Designing a nanobody against a Mesorhizobium XRE regulator

One leucine stands out on this target, an XRE family transcriptional regulator from an unclassified Mesorhizobium. It sits in a loop near the end of the chain, and several side chains of our starting nanobody gather around it. The structures and binding outcomes here are all computed, with no affinity measurements behind them.

The target, possibly one domain of the protein: MDSPNTYEIAPPRDVRGRHIRAARILLDWTKARAAQECGVGVNTIGRFEEGLEKLTSRTVGAIVRTFEANGVMFVRADVGAGVFLRNTLDGE

The starting nanobody: EVQLVESGGGLVQTGDSLRLSCAASGSSTGIWQMAWFRQAPGKQRELVARVFNNGAKKYADFAKVRFTISRDTAKQTVYLQMSSLRPEDTAVYYCAVQAIFGDYWGQGTQVTVSS

Here is the predicted structure of the unmutated complex.
């Protein structure tokens, strides 16, 4: 009996450091640029991306919202997780 | 598939307020953003305001002061509160929804602001 596939916008708590790294690469940002945009230290971004540091939910939320404001969509699904650079509506 | 039903448009006078509503129904796939666009006769369709899944909002410059976008996540409904309306706000207002794998548009609701 097959389970239905589901796709949803990942809540910030489910966004991993590797997904932030992928998002940064999709935006063609350096770690320094990402740190500046997120309002955190470069070491903080770097360690989080590599899974070397656990951040507060508030800090992770701020990082996630920054990438989302720049067009990055974090997706959670039955088959896994993904990161998209979302097209704008109607040519915007 | 997501279906959109707009309501709340109409004929009003300069200085009046209107509240537009757009209810999304159908498939429950994740919604990334909900937005309002408008198109006046002879002009290109333009963004009015958008609200993202995380609650963040963005407004066109002309809308920043006079319009407020909001979302009722439980009802999957987006609202546009328009205040201090002017004749140049006359347009067809369109609701738009970006889901994870699709973009959807309503049929539009006419707003006409008389002098």
């Amino acid at each position: 009996m097959d389970s239905p596939n589901t796709y949803e916008i990942a809540p910030p708590r489910d966004v991993r450091g590797r997904h932030i790294r992928a998002a940064r690469i999709l935006l063609d940002w350096t770690k320094a640029r990402a740190a500046q945009e997120c309002g955190v230290g470069v070491n903080t971004i770097g360690r989080f991306e590599e899974g070397l540091e656990k951040l507060t939910s508030r800090t992770v939320g701020a990082i996630v919202r920054t990438f989302e404001a720049n067009g990055v969509m974090f997706v959670r699904a039955d088959v896994g997780a993904g990161v998209f650079l979302r097209n704008t509506l109607d040519g915007e | 598939e997501v279906q959109l039903v707009e309501s709340g448009g109409g004929l009003v006078q300069t200085g009046d307020s209107l509240r537009l509503s757009c209810a999304a129904s159908g498939s429950s796939t994740g919604i990334w953003q909900m937005a309002w666009f408008r198109q006046a006769p002879g002009k290109q369709r333009e963004l009015v305001a958008r609200v993202f899944n995380n609650g963040a909002k963005k407004y066109a410059d002309f809308a920043k002061v006079r319009f407020t976008i909001s979302r009722d996540t439980a009802k999957q409904t987006v609202y546009l509160q328009m205040s201090s309306l002017r004749p140049e706000d006359t347009a067809v207002y369109y609701c738009a929804v970006q889901a994870i794998f699709g973009d959807y548009w309503g049929q539009g609701t006419q707003v006409t602001v008389s002098s």

Numbering runs sequentially along each chain, without an antibody scheme. That leucine is target L89, and the site extends across strand residues Y7 to I9 and a helix carrying E68. Every change is made to the binder, and the starting design serves as the first lead.

The first candidate combines Q33F in CDR1, N53I in CDR2 and A96M in CDR3. Q33 rests against target L89, N53 meets I9, and A96 grazes L89. It seems from the prediction that this variant binds far less strongly than the current lead. No reliable pose emerges, and the three changes cannot be judged separately.

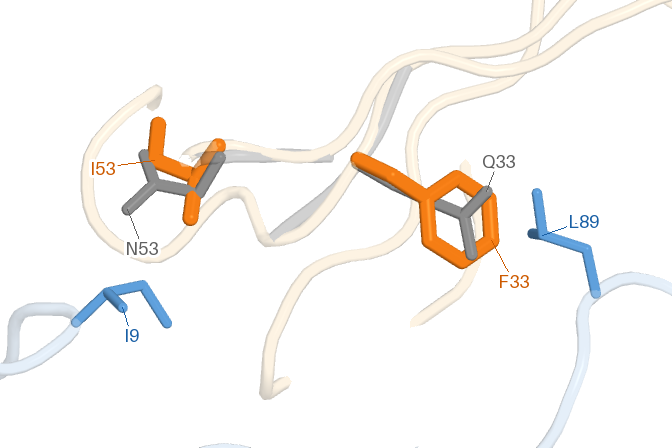
Q33F and N53I near target I9 and L89, with old side chains gray, new ones orange and target residues blue. The close-ups each come from a single predicted structure, whose polar contacts are dashed; a bond that most other predictions lack is treated as absent in the text.

Next come G30T in CDR1 and I100E and F101K in CDR3. G30 brushes target Y7, I100 lies against Y7, E8, I9 and V75, and F101 contacts Y7. The predicted consequence is greatly weakened binding. The model cannot settle on a pose, perhaps because two charges now face a largely hydrophobic patch.

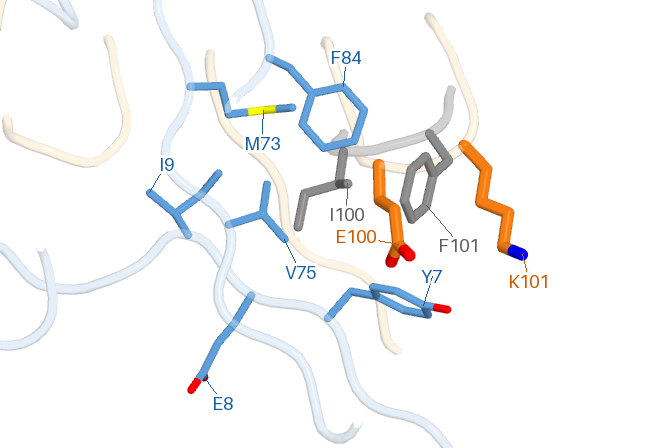
I100E and F101K near target Y7, E8, I9, M73, V75 and F84.

Another candidate carries R50N and N53L in CDR2, plus I100A. R50 forms a salt bridge with target E92, N53 touches I9, and I100 covers the Y7 to I9 strand. This variant is expected to bind more avidly than the current lead, and replaces it. The pose shifts: N50 loses the salt bridge, L53 meets target A69, and A100 keeps only I9. Binder W32 leaves I9, E68 and M73 for A69 and N70, while binder G30 gains a backbone hydrogen bond to R86. The benefit may lie in this reseating as a whole.

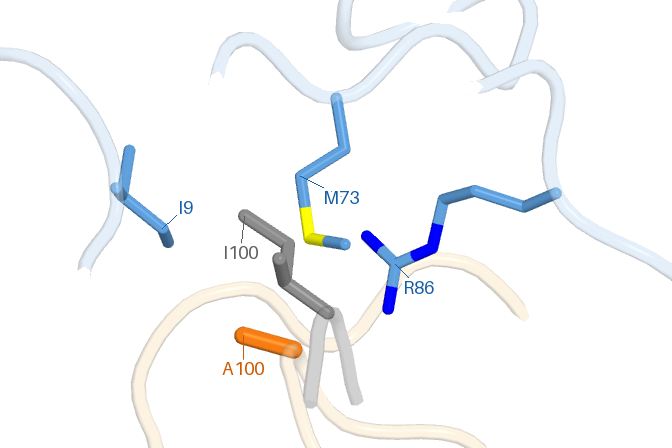
I100A near target I9, M73 and R86.

L53N restores asparagine where the leucine leans on target A69. In the model, it seems to bind far less strongly than the current lead. There is no dependable pose, which suggests that this arrangement relies on the leucine's hydrophobic contact.

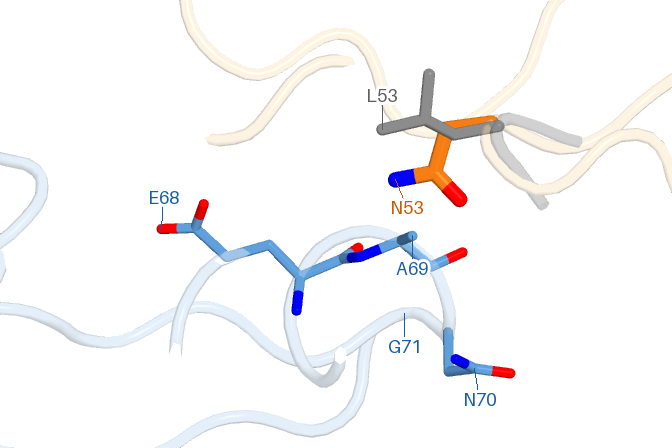
L53N near target E68, A69, N70 and G71.

Next door in CDR2, N54L replaces an asparagine that lies against target A69, pairs backbones with it and hydrogen bonds to N70. The computed consequence is much weaker binding, with no convincing pose. Leucine cannot make side-chain hydrogen bonds, which may matter while this position faces N70.

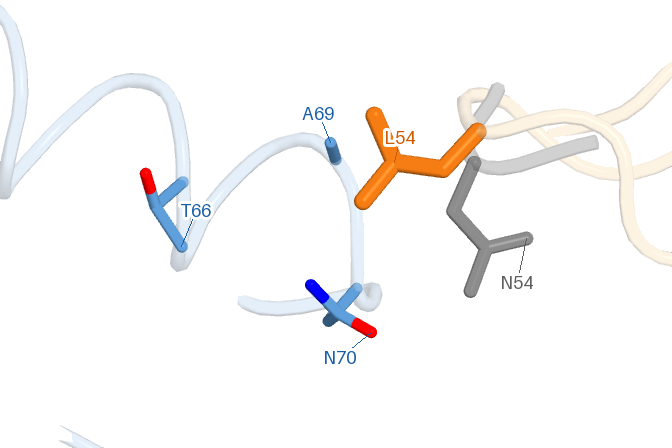
N54L near target T66, A69 and N70.

F101L removes a ring that now spans target Y7, E8, M73 and V75. The variant is expected to bind far less avidly than the current lead. Leucine only skims Y7, so the broad aromatic face probably supplies coverage that it cannot.

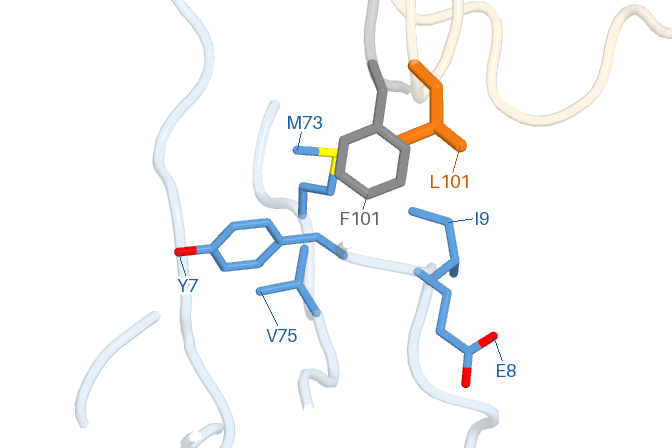
F101L near target Y7, E8, I9, M73 and V75.

Q33E, K58Q and Q98R arrive together. Q33 contacts target T88 and L89 and hydrogen bonds to that loop's backbone, and K58 in CDR2 pairs with E92. Q98 in CDR3 touches L89 and hydrogen bonds to R86 and the N87 backbone. The modelled variant appears to bind much less strongly than the current lead. No pose is trustworthy, and both the removed salt bridge and an arginine beside target R86 are suspects.

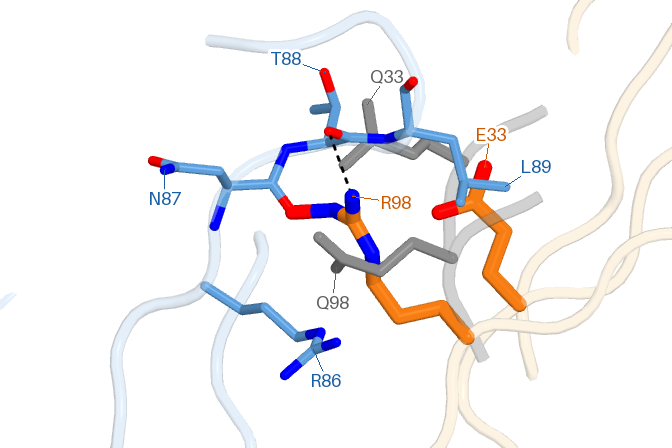
Q98R and Q33E near target R86, N87, T88 and L89.

N50R puts arginine back where asparagine lightly brushes target T88, L89 and D90. The predicted consequence is sharply weakened binding. The complex has no clear pose; possibly this seating leaves too little room for the long side chain.

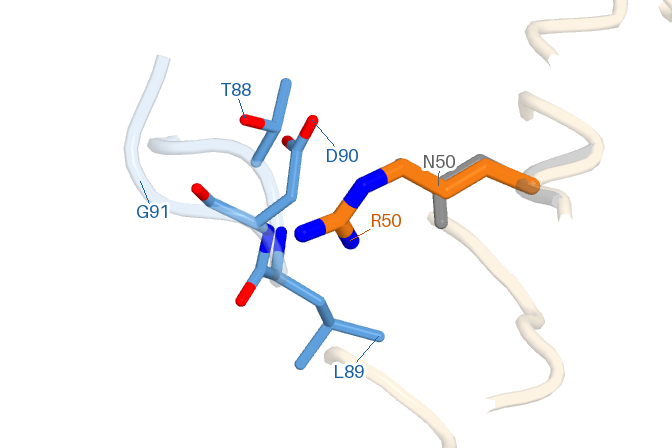
N50R near target T88, L89, D90 and G91.

The next candidate has G30R, L53M and, in CDR3, V97T. The G30 backbone bonds to target R86, L53 sits on A69, and V97 grazes L89. It is expected to bind less avidly than the current lead. M53 and T97 keep similar contacts, and R30 forms a salt bridge with target E68. Binder W32, however, loses its hydrogen bond to A69 and its contact with T88, which may outweigh the gains.

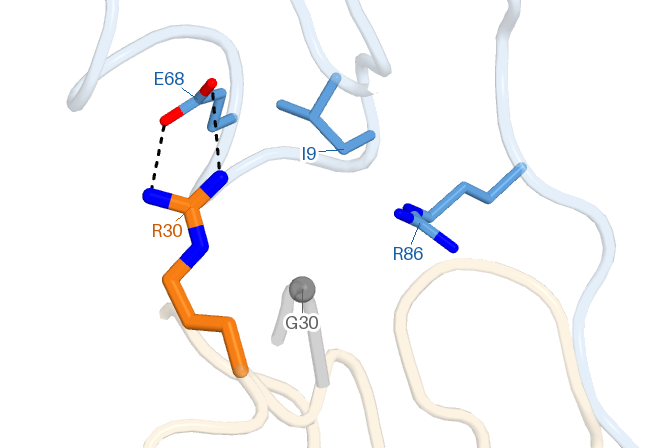
G30R near target I9, E68 and R86.

A96L enlarges an alanine that just reaches target L89. The prediction suggests far weaker binding than the current lead's, and offers no credible pose. With methionine also part of a poorly ranked candidate, space here looks tight.

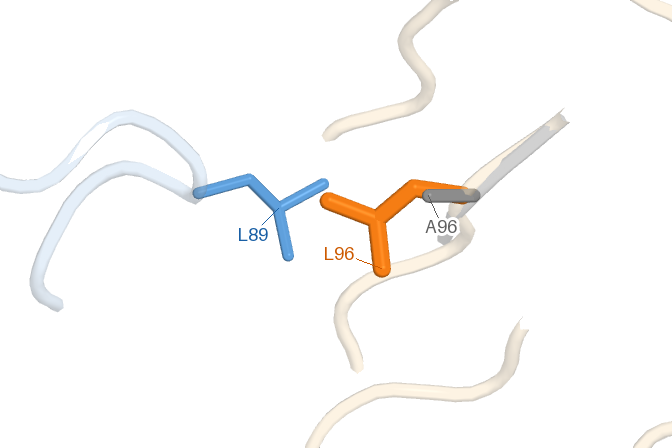
A96L near target L89.

Now L53N, N54L and A100I are combined. L53 touches target A69, N54 bonds to A69 and N70, and A100 meets I9. The predicted consequence is strengthened binding, and this becomes the current lead. The pose moves again. N53 contacts target I9 and hydrogen bonds to E68, L54 nestles against P12, V64, R65 and E68, and I100 covers Y7, E8, I9 and M73. Binder W32 returns to I9, E68 and V72. Both CDR2 changes fared badly alone, so their value apparently depends on a seating that gives L54 a hydrophobic niche.

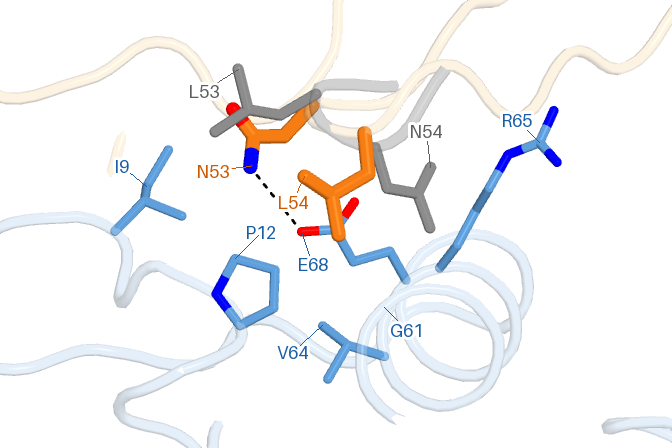
N54L and L53N near target I9, P12, G61, V64, R65 and E68.

Q98K replaces a glutamine that lies against target R86 and L89 and hydrogen bonds to the N87 backbone. This variant is expected to bind much less avidly than the current lead. Lysine keeps the packing but loses that bond and brings a positive charge close to R86. Binder G102 also loses its backbone bond to R86. Repulsion and lost hydrogen bonds probably both contribute.

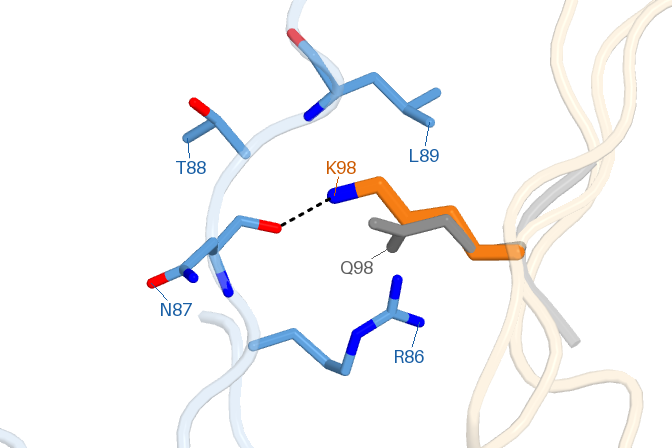
Q98K near target R86, N87, T88 and L89.

Another candidate joins Q98K with A56I and K58Q in CDR2. A56 touches target R65, K58 now contacts A69 and bonds to its backbone, and Q98 bonds to N87. It seems, by prediction, to bind far less strongly than the current lead. I56 still meets R65, Q58 scarcely reaches A69, and the bonds from positions 98 and 102 are gone again. Q98K alone could account for the drop, leaving the other two unresolved.

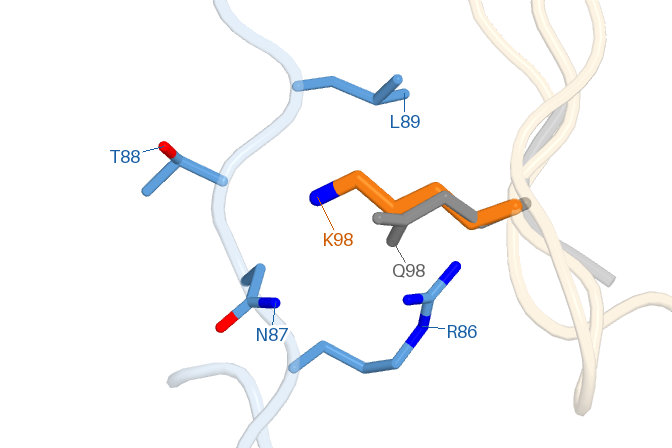
Q98K beside the target loop from R86 to L89.

A99L changes a CDR3 alanine whose backbone hydrogen bonds to target R86. The computed consequence is stronger binding, making this the current lead. The backbone bond remains and binder N53 adds packing on E68, but the leucine gains no target contact of its own. The contacts do not really explain the improvement.

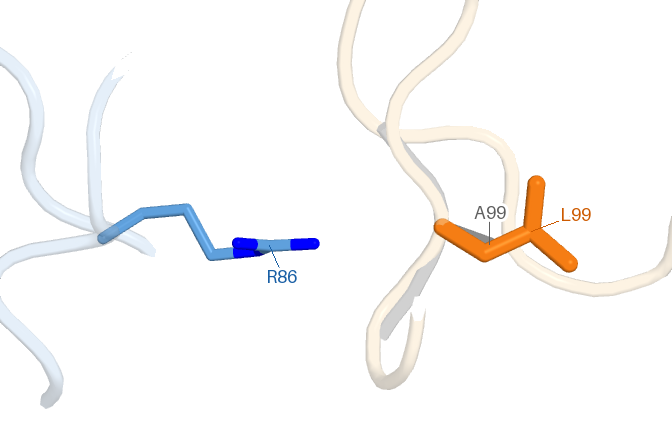
A99L near target R86.

N50R is tried on this lead, where the asparagine has no persistent target contact. The variant is expected to bind about as well as the current lead, which stays. Arginine finds no lasting partner either. Its earlier cost therefore seems specific to the earlier pose.

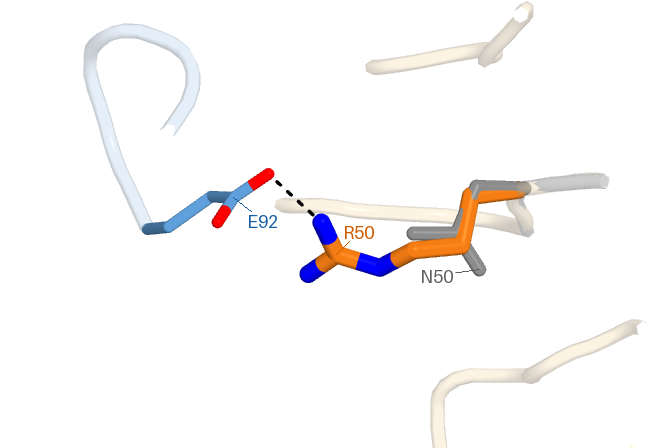
N50R with target E92.

L54V comes with V97K and I100R. L54 fills the niche by target P12 and V64, V97 brushes L89, and I100 covers the strand patch around I9. The model suggests much weaker binding than the current lead's, without a reliable pose. A shorter side chain in the niche or either new charge could be responsible.

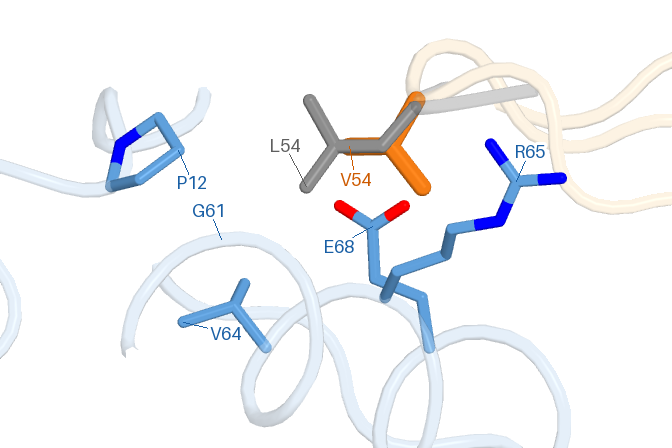
L54V near target P12, G61, V64, R65 and E68.

L54D puts an acid in place of the leucine that touches target P12, V64, R65 and E68. The predicted consequence is severely weakened binding. Aspartate keeps packing only on R65 and sits close to the negative E68, and binder W32 and F52 lose contacts too. Lost hydrophobic packing and repulsion are the likely causes.

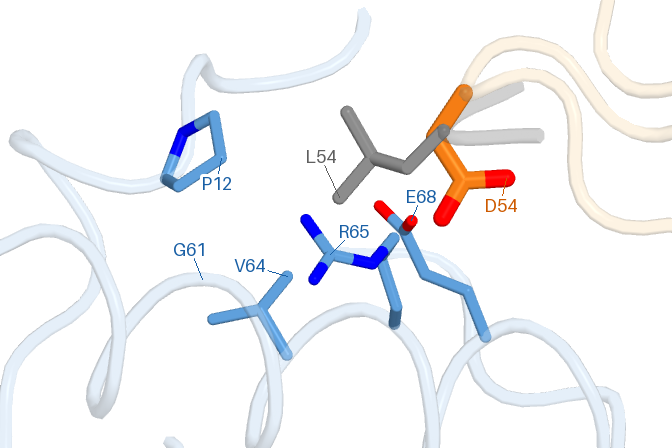
L54D near target P12, G61, V64, R65 and E68.

The best design overall is the lead produced by A99L. It differs from the start by R50N, N54L and A99L, and is predicted to bind far better, with a confidently modelled interface.

Its sequence: EVQLVESGGGLVQTGDSLRLSCAASGSSTGIWQMAWFRQAPGKQRELVANVFNLGAKKYADFAKVRFTISRDTAKQTVYLQMSSLRPEDTAVYYCAVQLIFGDYWGQGTQVTVSS

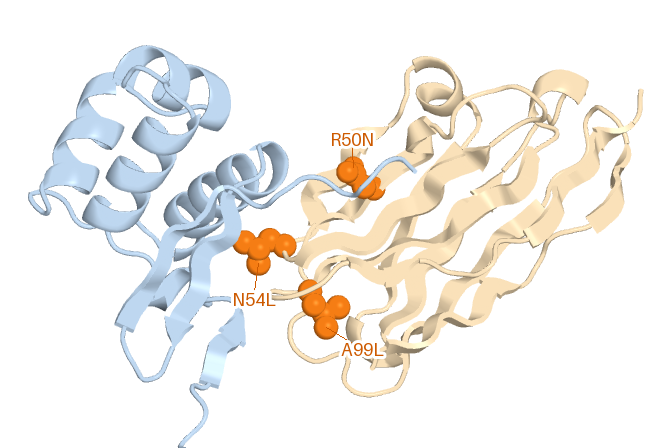
The final complex, with the target pale blue, the binder pale orange and side chains that differ from the start as orange spheres.

The predictions favor a binder that covers three areas. On the target's strands and helix, binder W32 spans I9, E68, V72 and M73, with hydrophobic I100 and aromatic F101 alongside at Y7. In CDR2, leucine at 54 suits the niche formed by target P12, V64, R65 and E68, in a pose where binder N53 hydrogen bonds to E68. At the target's loop, binder F37, W105 and a small A96 surround L89, neutral Q98 bonds to the N87 backbone, and R86 takes a salt bridge from binder D103 and backbone bonds from L99 and G102.

The predictions argue against a positive charge at 98, an acid at 54, bulk at 96 and trading the ring at 101 for leucine, and more tentatively against charges at 100. Position 50 is tolerant in the final pose, but at 50, 53 and 54 the preferred side chain depends on how the whole nanobody sits.